User: The target is a bacterial molybdopterin synthase sulfur carrier subunit: MSSAVCGGGRRARVTRVVFLIPSPLRPLAGGRSRLDVEVAKSPLRLGEALDAMWARYPALCDRVLPELGDHRPHVNVFVGPESCRWSGGLATPVPDGAEVAILPAVSGGSR

The starting design is a 70-residue minibinder: EENYEGLTIDELIEAFQKRFAAVKELRRSGAGSKELRELTREAFDTFIRVAKKNGLDEDDAYLMFAYLMQ

A model of the two together, with the target as the first chain:
């Protein structure tokens, strides 16, 4: 924790992100459906937002991070109205106040 | 404006089928990213508003939209 510099550094802005968690994942998020996370970075990318969420809720990492850090994610992630699959993956921009939906990917179904 | 109140979940989904299909077609065809983003935003905003009028809370509406558009 930095205690020395109160708004004096090069960090000008935070980005506020709300993660929406579907029922099957809520036990891993302390039972919450909404996770409010602030990241001291702007502009923010999805990968960085997910890193911040995982730092606060490590249990979600086992269900999300290995797949998003790999080339074959097990979840679908939406930033606002757009799936990250079609907007740049982990490089997707996350604007201040964005809502990010975490969805388990459909597995074993029709290809 | 048509009557969007009192819809079941299935009726809500059916009411938006053409709009969702249009966005997915633009995605598949590789249309310009600005047009895709605009249509997607419009579909999202409209769906959320109508879903809330039919009793879904905003978070559930968002998750449902994401599920249907993935």
């Amino acid at each position: 924790m930095s205690s020395a510099v109160c708004g004096g550094g090069r960090r000008a802005r935070v980005t506020r992100v709300v993660f929406l968690i579907p029922s099957p994942l809520r036990p891993l998020a302390g039972g919450r459906s909404r996770l409010d996370v602030e990241v001291a970075k702007s502009p923010l990318r999805l990968g960085e937002a997910l890193d911040a969420m995982w730092a606060r809720y490590p249990a979600l990492c086992d269900r999300v991070l290995p797949e998003l850090g790999d080339h074959r994610p097990h979840v679908n992630v939406f930033v606002g109205p757009e799936s990250c699959r079609w907007s740049g993956g982990l490089a997707t921009p996350v604007p201040d106040g964005a809502e990010v939906a975490i969805l388990p990917a459909v597995s074993g179904g029709s290809r | 404006e048509e009557n969007y109140e009192g819809l079941t979940i299935d009726e809500l989904i059916e009411a938006f089928q053409k709009r969702f299909a249009a966005v997915k077609e633009l995605r598949r065809s590789g249309a310009g990213s600005k047009e895709l983003r605009e249509l997607t935003r419009e579909a999202f905003d409209t769906f959320i508003r109508v879903a809330k009028k039919n009793g879904l809370d905003e978070d559930d509406a968002y998750l449902m939209f994401a599920y249907l558009m993935q």

How does it sit?

Expert: All structures and binding outcomes here are computed, not measured. The binder's third helix lies across the target's L20, P22, F78, A101 and L103, while its second helix meets the target's loop at P81 and E82. From the first helix, R27 reaches target W86.

User: The first round makes T8S and F44R. Binder T8 has no steady contact, and F44 rests on target P81. If these were the only differences, would predicted binding remain the same?

Expert: No, it would drop sharply, with no reliable pose. A charged arginine may be a poor substitute for a ring against proline, though the two replacements are not separated here.

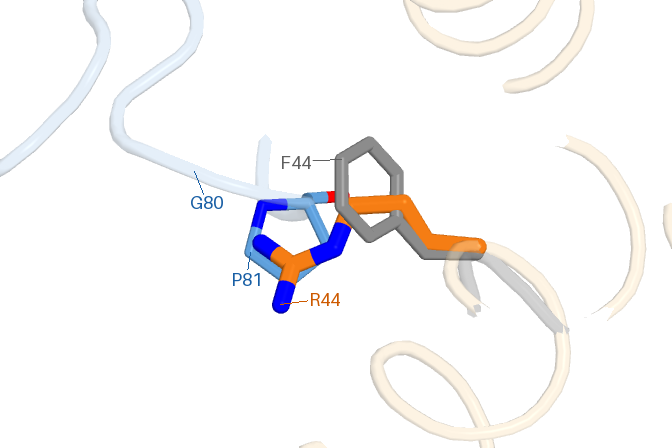
F44R overlaid on the earlier pose near target G80 and P81, with the old side chain gray, the new one orange and target residues blue. In every panel, a dashed line is a polar contact in that particular model; the discussion ignores those that don't recur across predictions.

User: Next are T40K, D59E and A66S. T40 touches target P81, D59 lies on target L20 and salt-bridges target R34, and A66 meets target F78 and L103. Do they undermine the current lead?

Expert: Yes, predicted binding falls and the placement becomes uncertain. Lysine and serine bring polarity to nonpolar contacts, while glutamate lengthens the salt-bridging side chain; any could contribute.

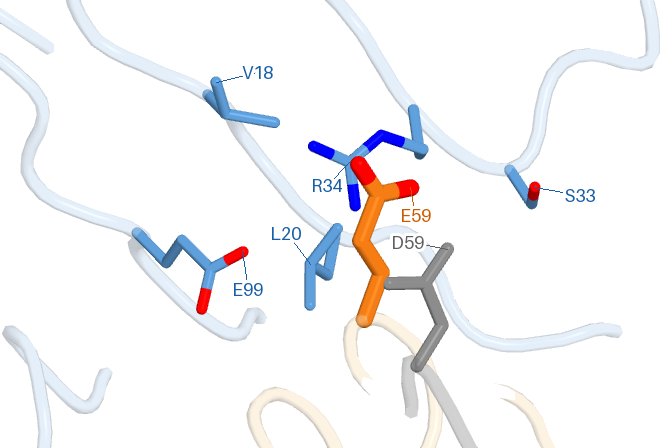
D59E overlaid on the earlier pose near target L20, R34 and E99.

User: F44 and F65 both rest on target P81. After F44L and F65L, is the binder predicted to attach better?

Expert: No, far less well, and it has no dependable pose. Leucine stays hydrophobic, but probably lacks the flat face that lets an aromatic ring stack on proline.

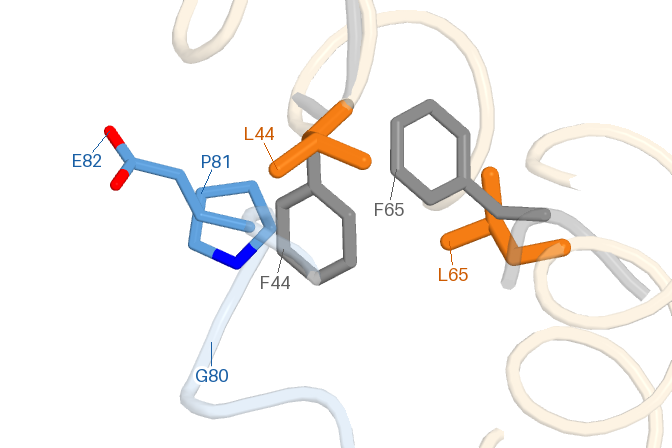
F65L and F44L overlaid on the earlier pose near target G80, P81 and E82.

User: R41 and F65 touch target P81, and L63 touches target L20 and P22. With R41I, L63I and F65I, would predicted binding hold?

Expert: No, it would decrease, leaving the pose in doubt. Isoleucine branches close to the backbone, which may suit these helical positions poorly.

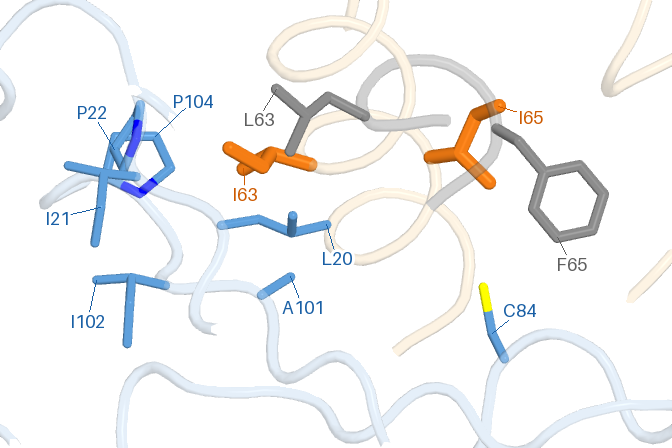
L63I and F65I near target L20, P22 and A101.

User: R27 contacts target W86, and R37 target E82. Y62 covers target L20, G80, E99 and A101, hydrogen-bonding to the backbone of F78, G80 and E99. Do R27L, R37N and Y62F weaken the current lead?

Expert: Yes, severely in the prediction, which finds no convincing arrangement. Phenylalanine cannot make those hydrogen bonds, but two positive charges near target E82 also vanish, so the cause is unclear.

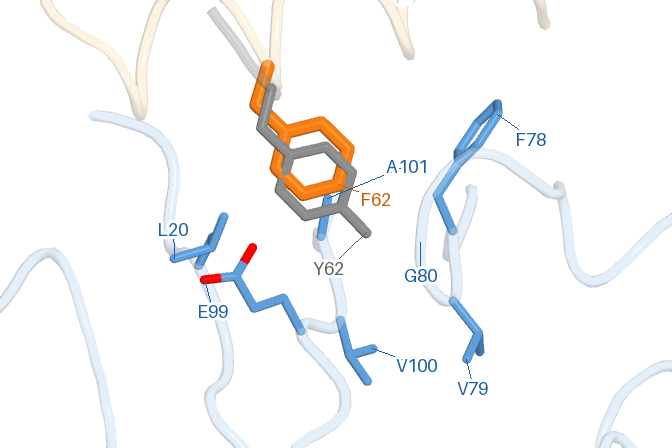
Y62F near target L20, F78, G80 and E99.

User: F44D, D59F and A66V replace the ring on target P81, the partner of target R34 and the alanine against target F78 and L103. Is predicted attachment better?

Expert: No, it is much poorer, without a trustworthy pose. Putting a charge against proline, removing a salt bridge and crowding a small site are all plausible costs.

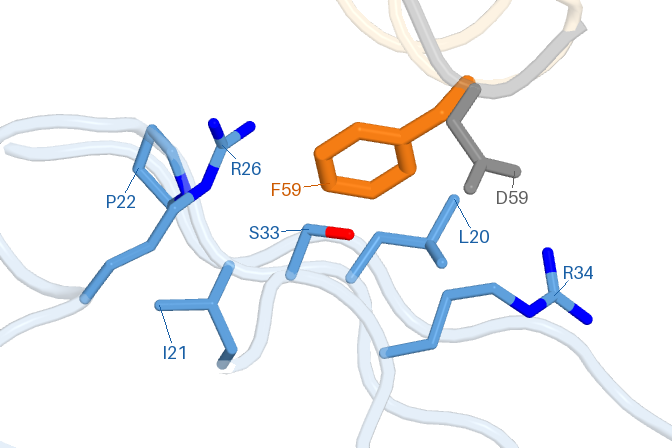
D59F overlaid on the earlier pose near target L20, R26 and R34.

User: Binder A15 and K34 make no steady target contact. Would A15L and K34A leave predicted binding the same?

Expert: No, it would increase, and both carry forward into the current lead. Neither new residue contacts the target steadily either, so contacts do not explain the gain. The binder's own helices may be steadier.

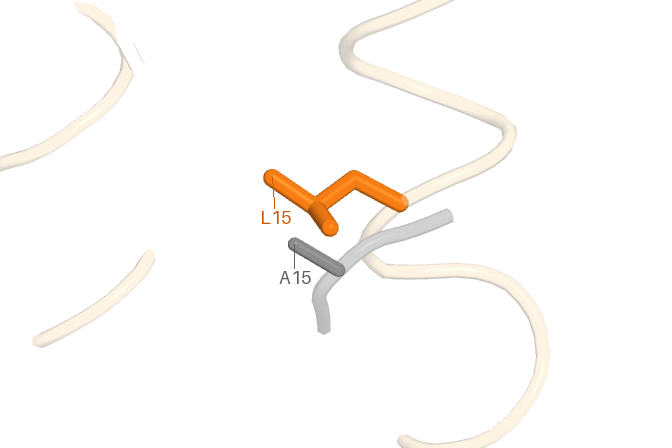
A15L, with no target residue close enough to draw.

User: Now F44Y, Y62I and Y67Q. F44 rests on target P81, Y62 has its broad contact and backbone hydrogen bonds, and Y67 grazes target L103. Do they undermine the current lead?

Expert: No, they build on its predicted binding, and all three stay. Y44 covers target G80 as well as P81, I62 keeps only target L20, and Q67 still grazes L103. Binder M69 gains target W86, while Q70 stops packing against target N76. Perhaps the smaller I62 makes room for Y44 at G80; the old hydrogen bonds are evidently dispensable in this combination.

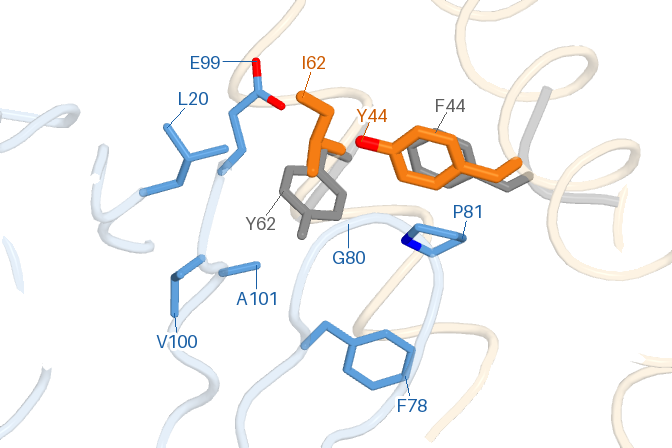
Y62I and F44Y near target L20, G80, P81 and E99.

User: T40 touches target P81, and D60 salt-bridges target R26. After T40A and D60E, is the binder expected to attach better?

Expert: No, much less well. E60 keeps the bridge, but A40 only brushes P81. Although Y44 gains a hydrogen bond to target E99, L63 loses target A101 and M69 loses target W86, suggesting a less snug seat.

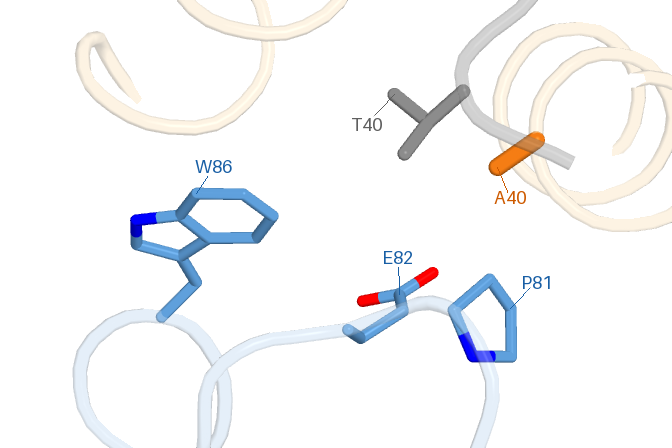
T40A near target P81, E82 and W86.

User: T40 lies on target P81, and A66 on target F78 and L103. With T40S and A66P, would predicted binding be unchanged?

Expert: No, it would fall steeply. Both contacts persist and Y44 bonds to target E99, but R27 loses its salt bridge to target E82 and M69 leaves target W86. Proline lacks the backbone hydrogen a helix needs, so it may distort the main binding helix.

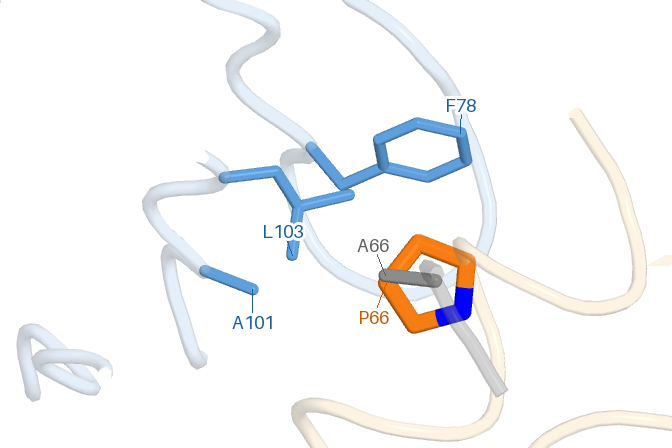
A66P near target F78, A101 and L103.

User: R27 bridges to target E82 and lies on W86; R41 skims target P81, and F65 rests on it. Do R27K, R41Y and F65L hurt the current lead?

Expert: Yes, the predicted loss is large and no clear pose emerges. Each variant lacking F65 has lost ground, hinting that its ring matters, though it never changes alone.

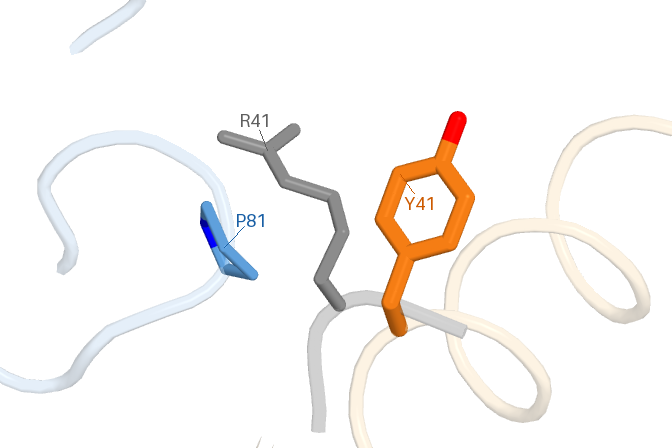
R41Y overlaid on the earlier pose near target P81.

User: Y44 covers target G80 and P81, and A66 meets target F78 and L103. Do Y44F and A66M improve predicted attachment?

Expert: No, it worsens greatly, and the binder has no assured position. Methionine may be too long for alanine's space, and phenylalanine may cover G80 less well.

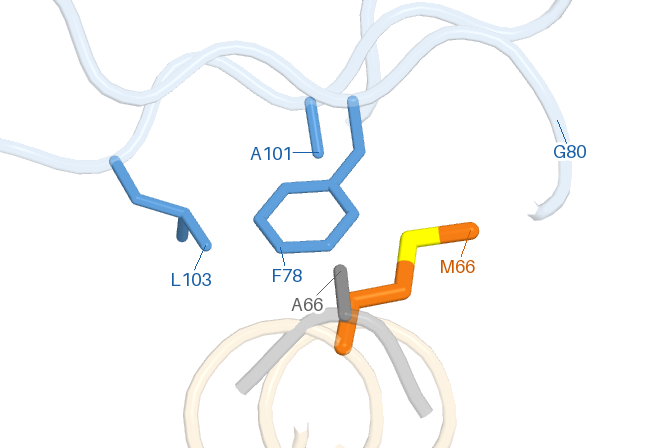
A66M near target F78, A101 and L103.

User: R37 just reaches target E82, and Y44 covers target G80 and P81. If R37N and Y44M were the only differences, would predicted binding stay level?

Expert: No, it would decrease greatly. Both new residues keep those contacts, while L63 loses target I21. Flexible methionine may reach the loop without matching a ring's fit, and asparagine removes a positive charge near E82.

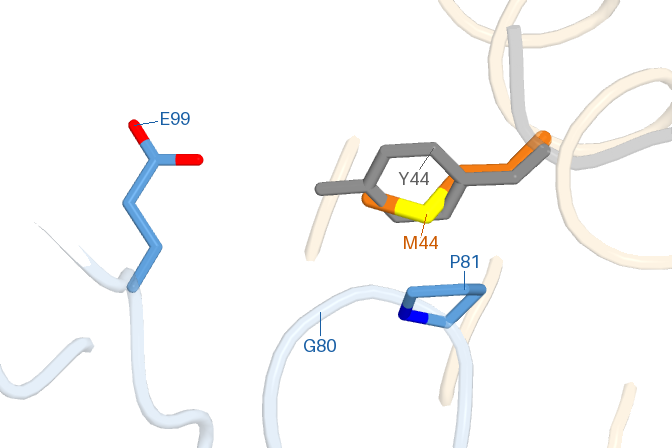
Y44M near target G80, P81 and E99.

User: R27 meets target E82 and W86, and M69 meets target F78 and W86. Do R27Y and M69V undermine the current lead?

Expert: Yes, heavily in the prediction. Y27 trades its contacts for a hydrogen bond to target R85's backbone, while V69 keeps both partners. L36 gains target W86 and R37 settles on target E82, but F65 leaves target P81. The binder may shift to accommodate the shorter valine or bulky tyrosine.

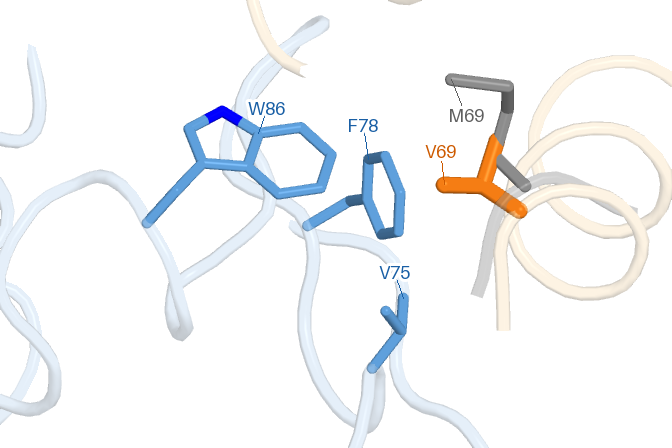
M69V near target F78 and W86.

User: D59 contacts target L20 and R34, Q67 grazes target L103, and Q70 bonds to target N76 and touches F78. After D59W, Q67I and Q70T, is predicted attachment stronger?

Expert: No, far weaker, with the placement unresolved. Tryptophan cannot form the salt bridge, and threonine may be too short to reach N76.

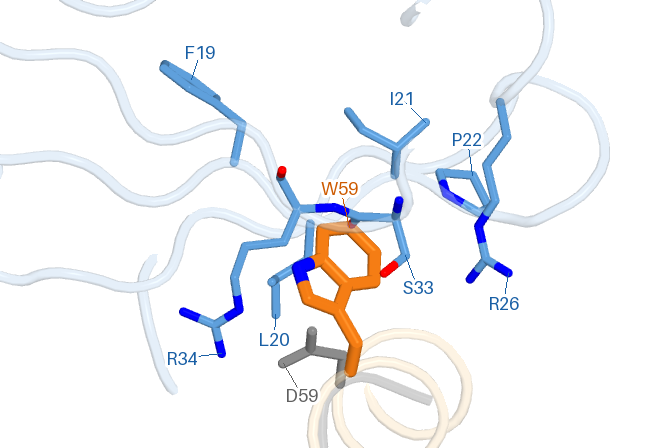
D59W overlaid on the earlier pose near target L20, R26 and R34.

User: I62 touches target L20, and Q67 grazes target L103. Would I62Y and Q67W leave predicted binding as it is?

Expert: No, it would decline. Y62 regains its broad contact and backbone hydrogen bonds, while W67 only brushes target L103 and P104. T40 gains target E82, but Y44 loses target G80 and M69 loses target W86. The two tyrosines may compete for G80, so more hydrogen bonds need not mean a better fit.

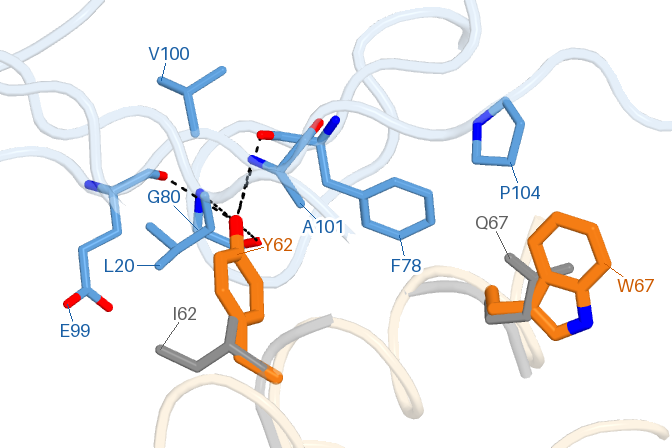
I62Y and Q67W near target L20, G80, E99 and P104.

User: T8 has no steady contact, while R27 bridges to target E82 and lies on W86. Do T8S and R27H undermine the current lead?

Expert: No, predicted binding improves, and both are kept. S8 has no steady contact either. H27 gives up the bridge but stays on W86, and F65 gains target F78. Histidine's compact ring may suit tryptophan and let the binder settle closer.

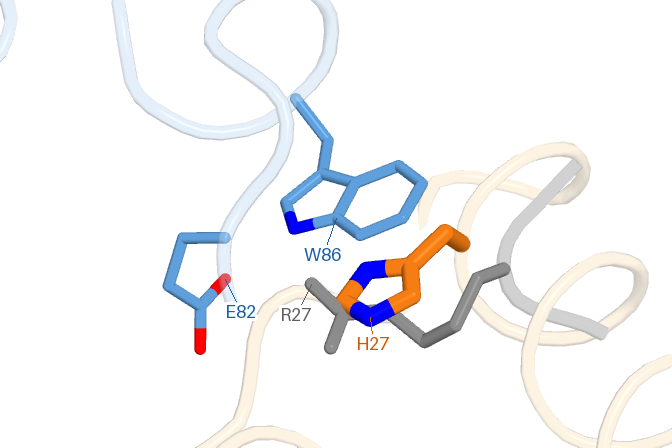
R27H near target E82 and W86.

User: H27 rests on target W86, and T40 on target P81. After H27R and T40A, is the binder predicted to attach better?

Expert: No, less well. Both contacts remain, but arginine does not recover its salt bridge, and F65 loses target F78. That fits a preference for histidine, although the smaller A40 may contribute.

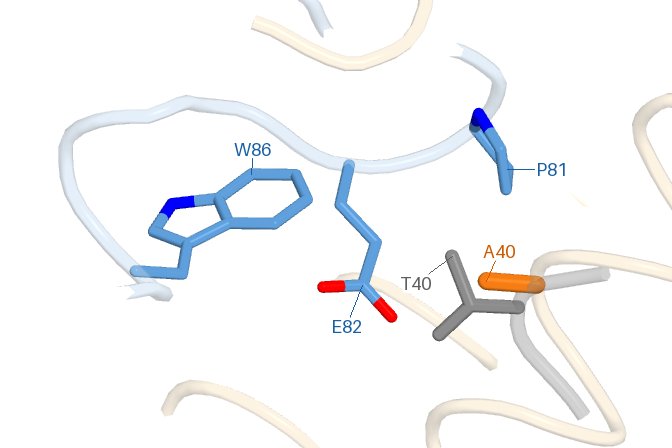
T40A near target P81, E82 and W86.

User: H27 lies on target W86, and V50 has no steady contact. With H27R and V50I, would predicted binding remain the same?

Expert: No, it would drop sharply, with no reliable pose. Arginine holds a pose in other designs, so the larger I50 may also disturb the binder's fold.

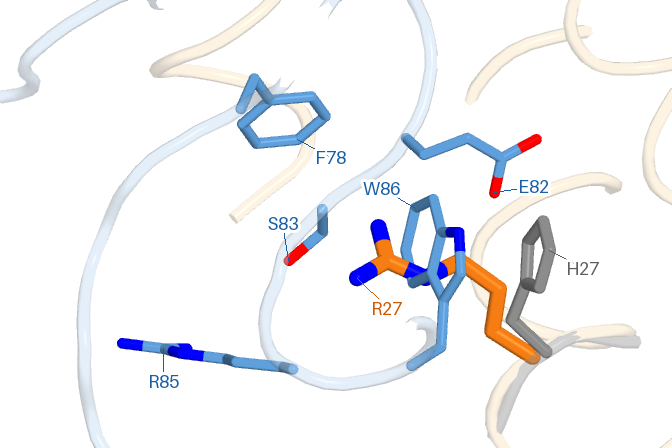
H27R overlaid on the earlier pose near target E82, R85 and W86.

User: Which design is best overall?

Expert: The one carrying T8S, A15L, R27H, K34A, F44Y, Y62I and Y67Q, predicted to bind far better than the start, with a confidently modelled interface: EENYEGLSIDELIELFQKRFAAVKELHRSGAGSAELRELTREAYDTFIRVAKKNGLDEDDAILMFAQLMQ

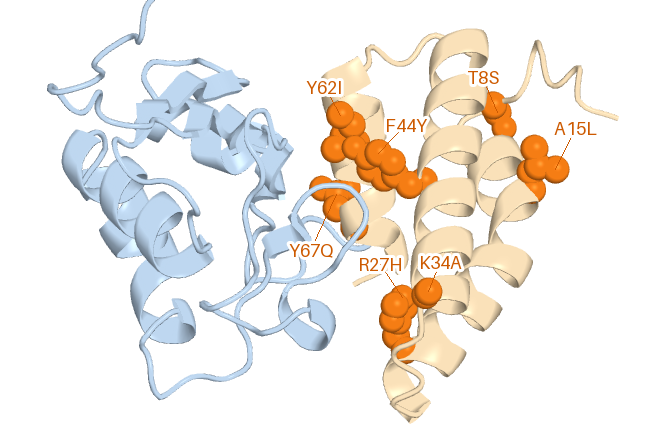
The final complex, with the target pale blue, the binder pale orange and the changed side chains as orange spheres.

User: What does this target want from a binder?

Expert: The predictions favor aromatic Y44 and F65 against target P81, supported by T40. Along the third helix, they favor nonpolar I62 and L63 on target L20, small A66 against target F78 and L103, and long M69 reaching target F78 and W86. Around that patch, H27 meets target W86, acidic D59 and D60 pair with target R34 and R26, and Q70 bonds to target N76.

They disfavor losing the rings at binder positions 44 and 65, bulk or proline at 66, removing the acid at 59, shrinking T40, and perhaps tyrosines at both 44 and 62. Since every round combines replacements, these single-position preferences remain inferences.